Designing a minibinder against Psychrobacter glutaredoxin 2

This site on glutaredoxin 2 from Psychrobacter posed a mixed chemical problem: methionines and other nonpolar side chains lay between acidic residues and loops with exposed backbone. A binder had to cover the greasy parts while accommodating the polar groups around them. The structures and binding outcomes here were all computed, and none was measured in an assay.

Target sequence: MYENNNVSTLRAHMIEEKPELGSSENFAKWWLLGTSGCHLCDIAEQLITQLQVVQRVTYEPVDIADFSEPLMMAFATTIPVVLTPTKRLDYPFSVLDLQRLL

Starting binder: DDDDVADRIRELKELFLQIISELRKNGYSEDDAYFFYLLFSAFMDEIEEAIEEDDEDEAEEALDAAIDIFEEILDSFLSA

Modelled complex:
């Protein structure tokens, strides 16, 4: 059972391990969960860049290798993942899917 | 450039994540992903045990072995 409450809970755990995500600068941004050398994660970043041509959206890249093993494993098979303050979108997604998060 | 054990553990985590990404790209099953998770967990248990025992040489040896093995696995996907 997956709900928007899970997003808030997951974000709280991530801030606990990486406090800079809770700063006023980062808290309201989209978080793009991924890792380096991840081809799908590169595609996701390109899609966000395409959206940015027509929408004012900012994101923070988050490398899940920086998290403890339990938190990293929560996303290991689903990255790239876009987290907004209230919503989660797992790859595959299109630019239109990303726009619907706004 | 890393003598820091923490940075090398991060490298191992990145390699594991890159392997999982290649599996998904190539349509491998969840059973295949679970096998690599078990392997990763076994390496991490060995490394963490060595760190807990304050055995730096054993920790570095376990890290070297794990990184070498995961690099070889990743290379096999990338060269296929």
């Amino acid at each position: 059972m997956y709900e928007n409450n899970n997003v808030s809970t997951l974000r709280a755990h991530m801030i606990e391990e990486k406090p800079e995500l809770g700063s006023s600068e980062n808290f309201a941004k989209w978080w793009l969960l991924g890792t380096s050398g991840c081809h799908l994660c590169d595609i996701a970043e390109q899609l966000i860049t395409q959206l940015q041509v027509v929408q004012r959206v900012t994101y923070e890249p988050v490398d899940i290798a920086d998290f403890s093993e339990p938190l990293m494993m929560a996303f290991a098979t689903t990255i790239p993942v876009v987290l907004t303050p209230t919503k989660r979108l797992d790859y595959p997604f299109s630019v239109l899917d990303l726009q619907r998060l706004l | 450039d890393d003598d820091d054990v923490a940075d090398r553990i991060r490298e191992l985590k990145e390699l594991f994540l890159q392997i999982i990404s290649e599996l998904r790209k190539n349509g491998y099953s969840e059973d295949d992903a679970y096998f690599f998770y078990l392997l990763f967990s076994a390496f991490m248990d060995e490394i963490e045990e060595a760190i807990e025992e304050d055995d730096e040489d054993e920790a570095e040896e376990a890290l070297d072995a794990a990184i070498d093995i995961f690099e070889e696995i990743l290379d096999s996907f990338l060269s296929a």

The starting binder, an 80-residue helical protein, faced the target with its first two helices. Each design was compared with the parent sequence, meaning the best one up to that point.

The first change was Q to N at position 18, in helix 1, where Q18 hydrogen-bonded to the backbone of target S36 and lay against G37. Predicted affinity stayed level, and the parent sequence was retained. N18 kept those contacts and added a hydrogen bond to the target's C38 backbone, so either amide seemed to suit this loop.

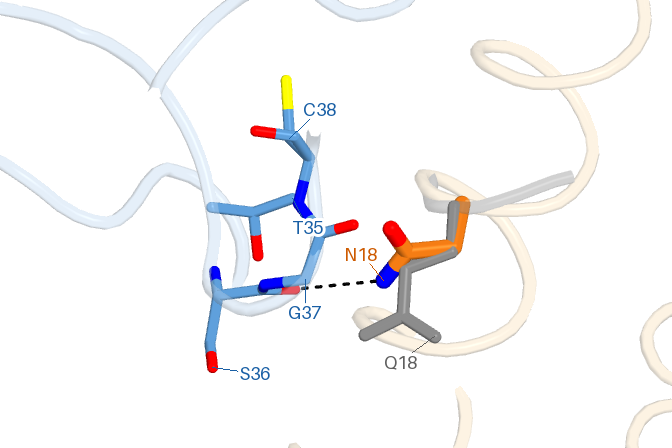
Q to N at position 18 beside target S36, G37 and C38, with the old side chain gray, the new one orange and target residues blue. Only one of the repeated predictions is pictured each time, with dashes for its possible hydrogen bonds; some don't hold up in repeat predictions, and the text doesn't count them.

Next came R to A at position 10, also in helix 1. R10 formed salt bridges with target D63 and D66. The change appeared to compromise predicted binding and was dropped. No reliable bound structure emerged, but alanine plainly had no charge to offer those aspartates.

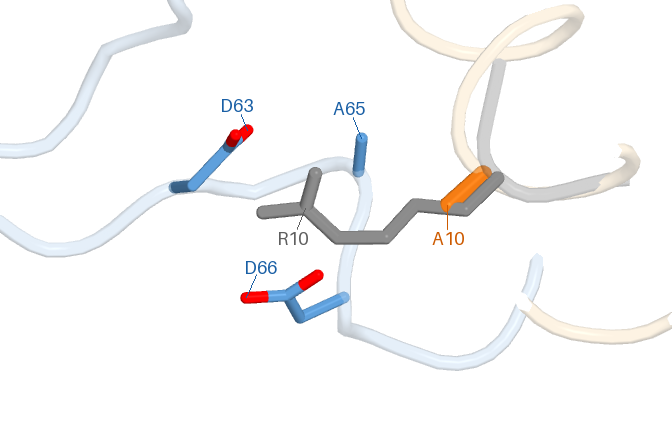
R to A at position 10, with target D63, A65 and D66.

One helical turn along, K to T at position 13 replaced a lysine that lay against target A65 and M72 and hydrogen-bonded to the F67 backbone. The binder was predicted to bind far less readily, and the change was discarded. Its placement was uncertain, though threonine was probably too short to cross that nonpolar surface and reach the backbone.

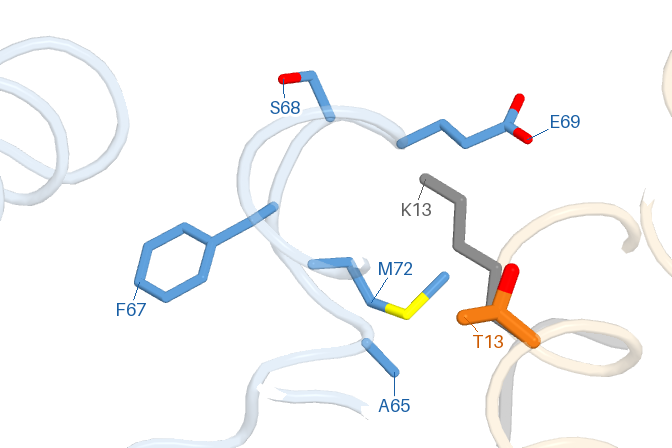
K to T at position 13, with target A65, F67 and M72.

Another design combined K to E at position 13, the same backbone-binding lysine, with F to L at position 16, whose ring rested on target M72 and M73. Predicted affinity fell steeply, so neither was kept. The model found no convincing arrangement. Glutamate could not donate lysine's hydrogen bond, and leucine offered less surface, but their effects could not be separated.

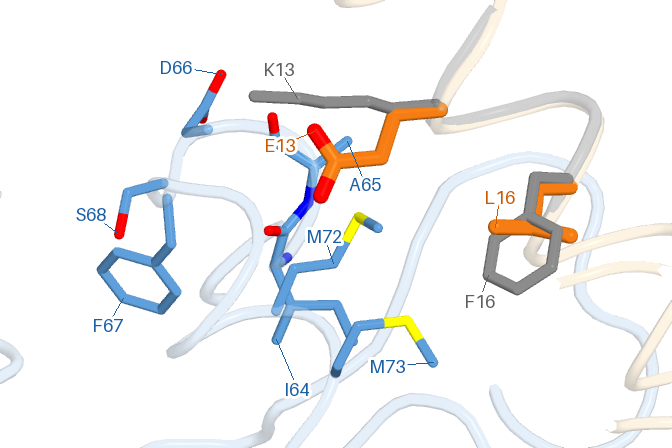
K to E at position 13 and F to L at position 16, overlaid on the earlier design's pose, with target A65, F67, M72 and M73.

L to I at position 17 altered a helix 1 residue nestled among target T35, I64, A65, M72 and A76. This appeared to weaken modelled binding and was set aside. With no dependable structure, I could only infer that shape mattered: isoleucine is equally greasy but branches closer to the backbone.

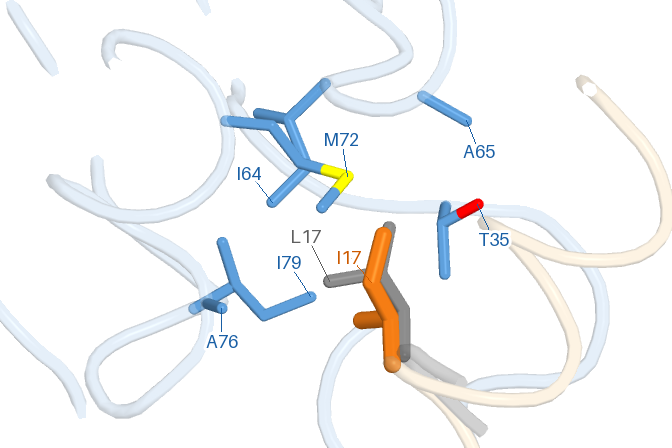
L to I at position 17, with target T35, I64, A65, M72 and A76.

F to Q at position 16 was paired with Y to F at position 37, in helix 2. F16 covered target M72 and M73, and Y37 also touched M73. The binder was expected to bind less readily, and both changes were dropped. The complex was not modelled with confidence. A polar amide may have suited the methionines poorly, though the missing tyrosine hydroxyl could also have mattered.

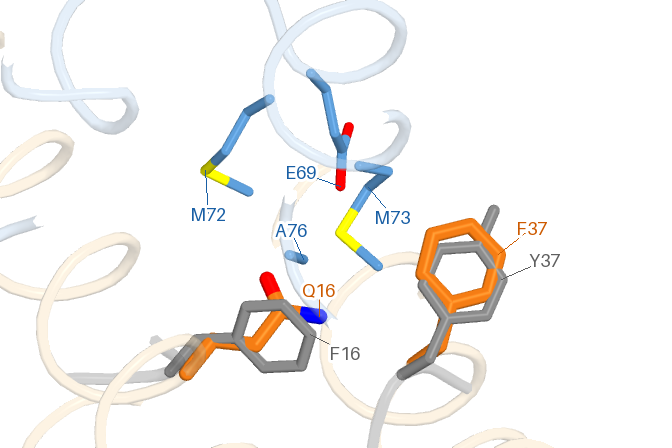
F to Q at position 16 and Y to F at position 37, with target M72 and M73.

R to K at position 10 revisited the arginine that paired with target D63 and D66. Predicted affinity rose, and this became the parent sequence. K10 preserved the salt bridges and also packed against D66, while binder Q18 settled against target S36. Lysine apparently supplied the positive charge with a better fit.

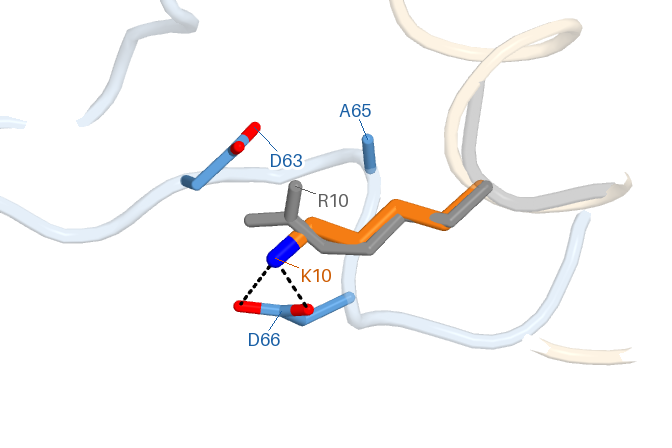
R to K at position 10, with target D63, A65 and D66.

The following design made R to K at position 24, in helix 1, and Y to L at position 37. R24 lay against target L40, T77 and T78 and hydrogen-bonded to the T77 and I79 backbone; Y37 touched target M73. The pair appeared to impair predicted binding and was not kept. L37 still reached M73, and binder F40 now did too. K24 bonded to the target backbone at T78, I79 and Y91 but retained only its packing on L40, while binder K10, Q18 and K25 each lost packing. Arginine's broad head may have fitted the loop better, although neither change was isolated.

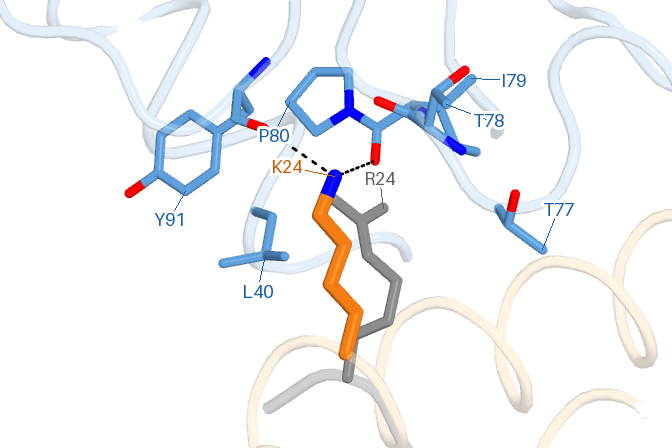
R to K at position 24, with target L40, T77, T78, I79 and Y91.

Y to K at position 28 came with L to E at position 38. Y28, in a binder loop, only grazed target T77, and L38, in helix 2, had no lasting contact. The binder was predicted to bind as before, so the parent sequence stood. Neither new residue engaged the target, which probably explained the indifference.

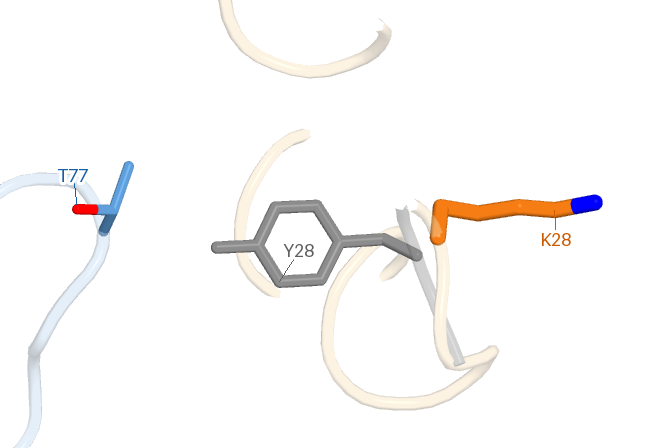
Y to K at position 28, with target T77.

E to Q at position 14 concerned a helix 1 glutamate that hydrogen-bonded to target S36 but sat near the similarly charged D63. Computed affinity increased, and the change joined K10 in the parent sequence. Q14 hydrogen-bonded to both S36 and D63, although binder Q18 lost its packing on S36. The likely benefit was exchanging repulsion for a hydrogen bond at almost the same side-chain size.

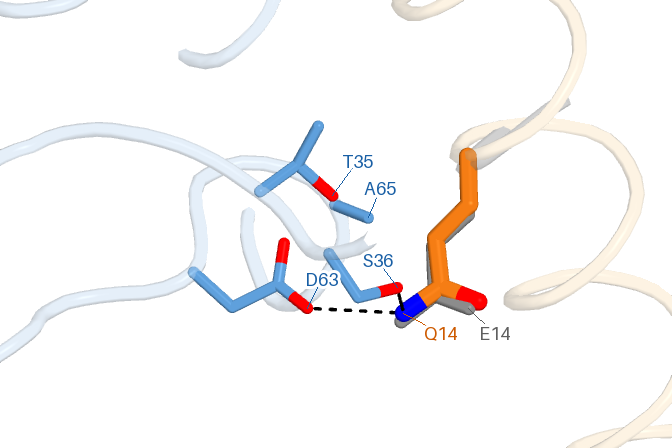
E to Q at position 14, with target S36 and D63.

Farther along helix 1, S to D at position 21 was combined with K to Y at position 25. S21 had only brushed target C38 and L40, and K25 just skimmed H39 and L40. The pair appeared to boost predicted binding, and both were carried forward. D21 packed against target C38 and H39 and hydrogen-bonded to the H39 and L40 backbone, while Y25 lay against H39. Binder E22 gained a hydrogen bond to H39, K10 and R24 picked up packing on target A65 and L40 respectively, and Q14 lost its bond to target S36. Aspartate suits the free backbone NH groups at the start of a helix, and an aromatic ring can pack well on histidine, so either or both may have helped.

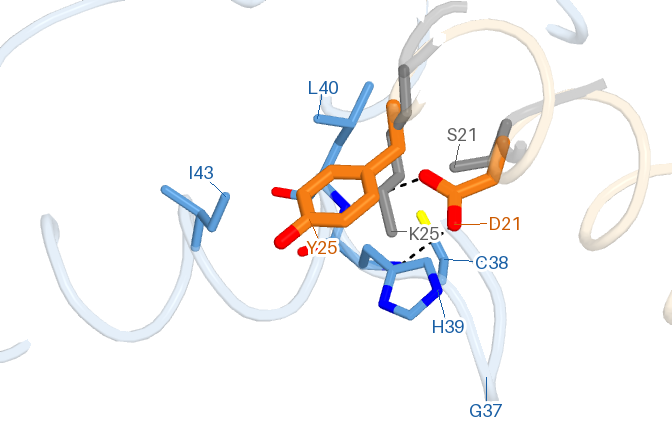
S to D at position 21 and K to Y at position 25, with target C38, H39 and L40.

D to R at position 45 reversed the charge of a helix 2 residue with no persistent target contact. The binder was expected to bind about as readily, and the change was not adopted. R45 also stayed clear of the target, presumably too distant to matter.

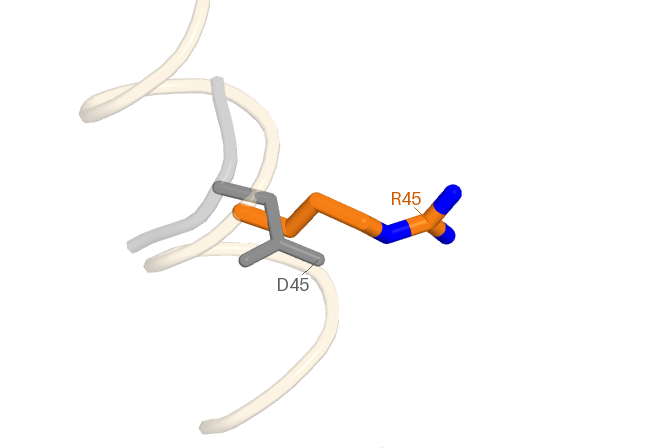
D to R at position 45, with no target residue close enough to draw.

F to M at position 16 was then tried with D to N at position 21. F16 spanned target M72 and M73, while D21 packed on target C38 and H39 and bonded to the H39 and L40 backbone. Predicted affinity declined, and the parent sequence was retained. M16 reached only M72. N21 kept the backbone bonds but packed on L40 in place of H39. Poorer methionine coverage, loss of charge at the start of the target helix, or both could have been responsible.

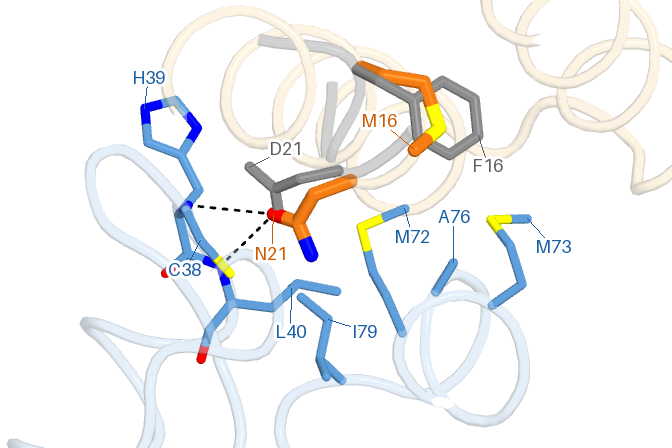
F to M at position 16 and D to N at position 21, with target C38, H39, L40, M72 and M73.

A to V at position 62 enlarged a helix 3 residue that made no regular contact with the target. It appeared neutral for predicted binding and was left out. V62 likewise lay away from the interface.

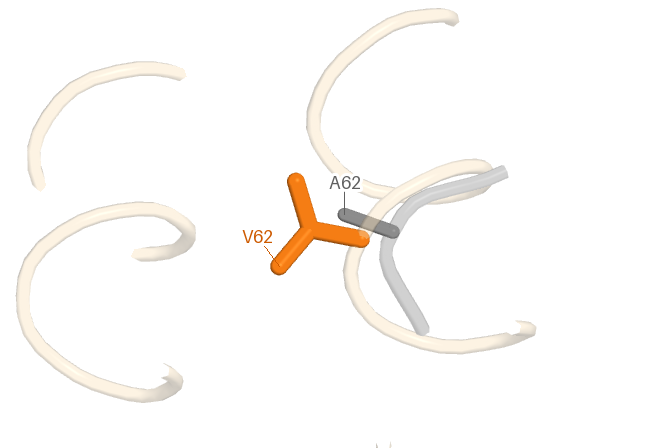
A to V at position 62, with no target residue close enough to draw.

K to E at position 10 replaced the lysine that by now packed on target A65 and D66 and formed a salt bridge with D66. The binder was predicted to bind less readily, so K10 stayed. E10 still touched A65 but put negative charge beside D63 and D66. Together with the alanine result, this suggested that the patch called for a positive partner.

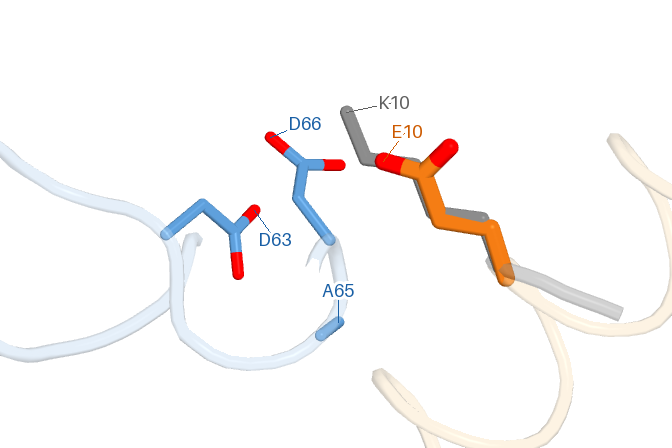
K to E at position 10, with target D63, A65 and D66.

E to R at position 48 involved a helix 2 glutamate close to the target's similarly charged E69. Modelled affinity stayed level, and the change was not kept. R48 did form a salt bridge with E69, so the contacts alone did not explain the outcome.

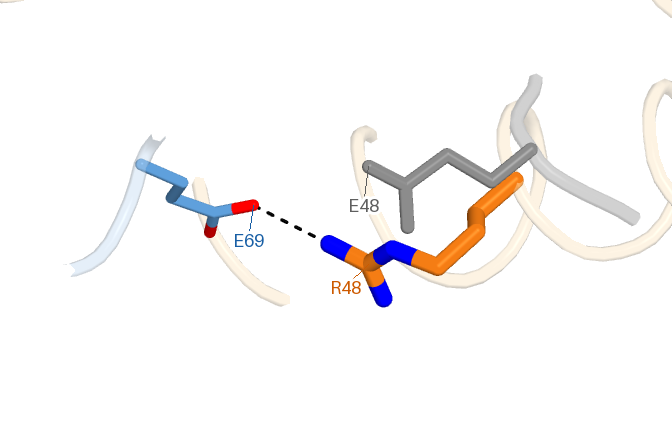
E to R at position 48, with target E69.

E to D at position 56 shortened a helix 3 residue with no sustained target contact. This appeared to leave predicted binding unchanged, and the parent sequence stood. D56 kept the charge and also stayed off the target.

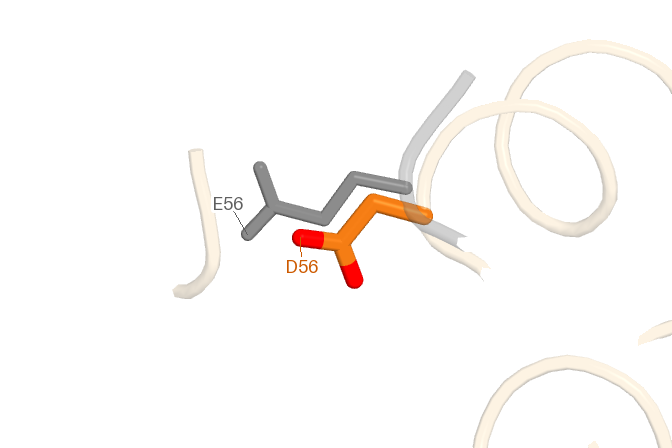
E to D at position 56, with no target residue close enough to draw.

E to R at position 48 returned alongside D to A at position 75. E48 sat near target E69, while D75, in helix 3, had no stable contact. The binder was expected to bind as before, and neither change was adopted. R48 again paired with E69, and A75 did not engage the target. Perhaps competition from water left that salt bridge worth little.

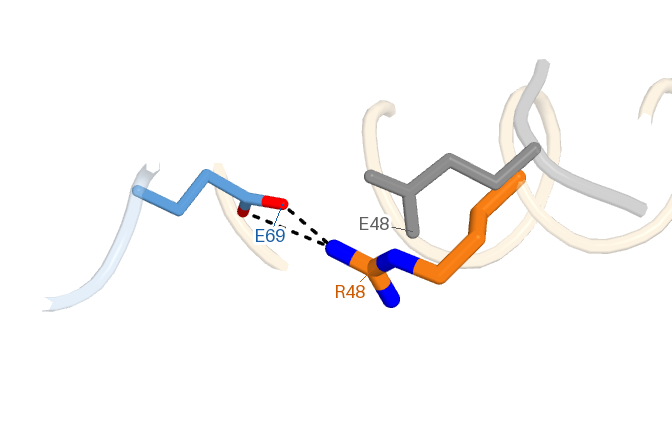
E to R at position 48, with target E69.

Q to S at position 18 was combined with F to K at position 40, in helix 2. Q18 bonded to the target's S36 backbone and lay against G37, while F40 rested on target E69 and M72. Predicted affinity fell, and both were dropped. S18 bonded to the S36 and G37 backbone but lost its packing. K40 formed a salt bridge with E69, and binder E48 no longer sat near that acid, yet the ring's packing was gone. The new polar contacts apparently did not repay the lost packing, though the cost could not be assigned to either change.

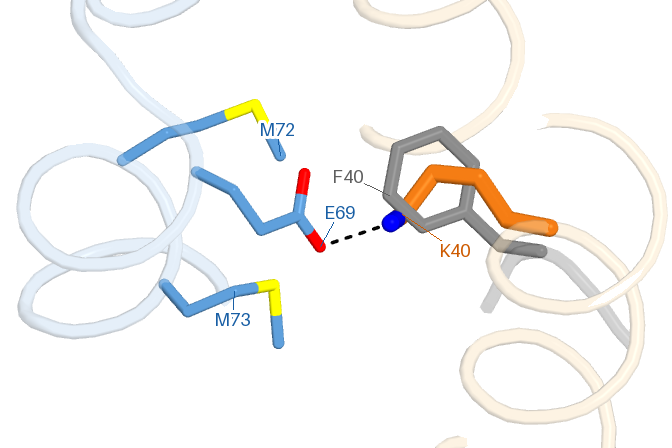
F to K at position 40, with target E69, M72 and M73.

The best design overall carried R to K at position 10, E to Q at position 14, S to D at position 21 and K to Y at position 25. It was predicted to bind far better than the starting binder, with a confidently modelled interface.

Final binder: DDDDVADRIKELKQLFLQIIDELRYNGYSEDDAYFFYLLFSAFMDEIEEAIEEDDEDEAEEALDAAIDIFEEILDSFLSA

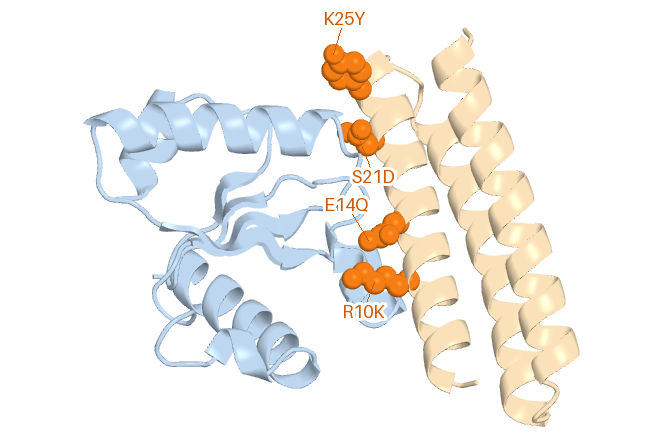
The final complex, with the target pale blue, the binder pale orange and side chains that differ from the start as orange spheres.

The predictions favored an interface carried mainly by binder helix 1. Near target D63 and D66, they preferred a positive residue at position 10, lysine over arginine, and a neutral amide at position 14. They also favored the long K13 reaching the target's F67 backbone and leucine at position 17 in the nonpolar patch. Position 18 accepted either amide. At the target helix beginning with H39, they favored D21 and Y25 as a pair.

The evidence for keeping binder F16, Y37 and F40 over the target's methionines, and R24 against its T77 to I79 loop, was less direct, because those residues were only changed in combinations. Binder I20 touched target T77 but was never varied. Changes away from the interface, or a salt bridge from position 48 to target E69, brought no predicted gain. The predictions argued against acids at binder positions 10 and 14, shortening K13, reshaping L17, and probably giving up aromatic packing for polar contacts.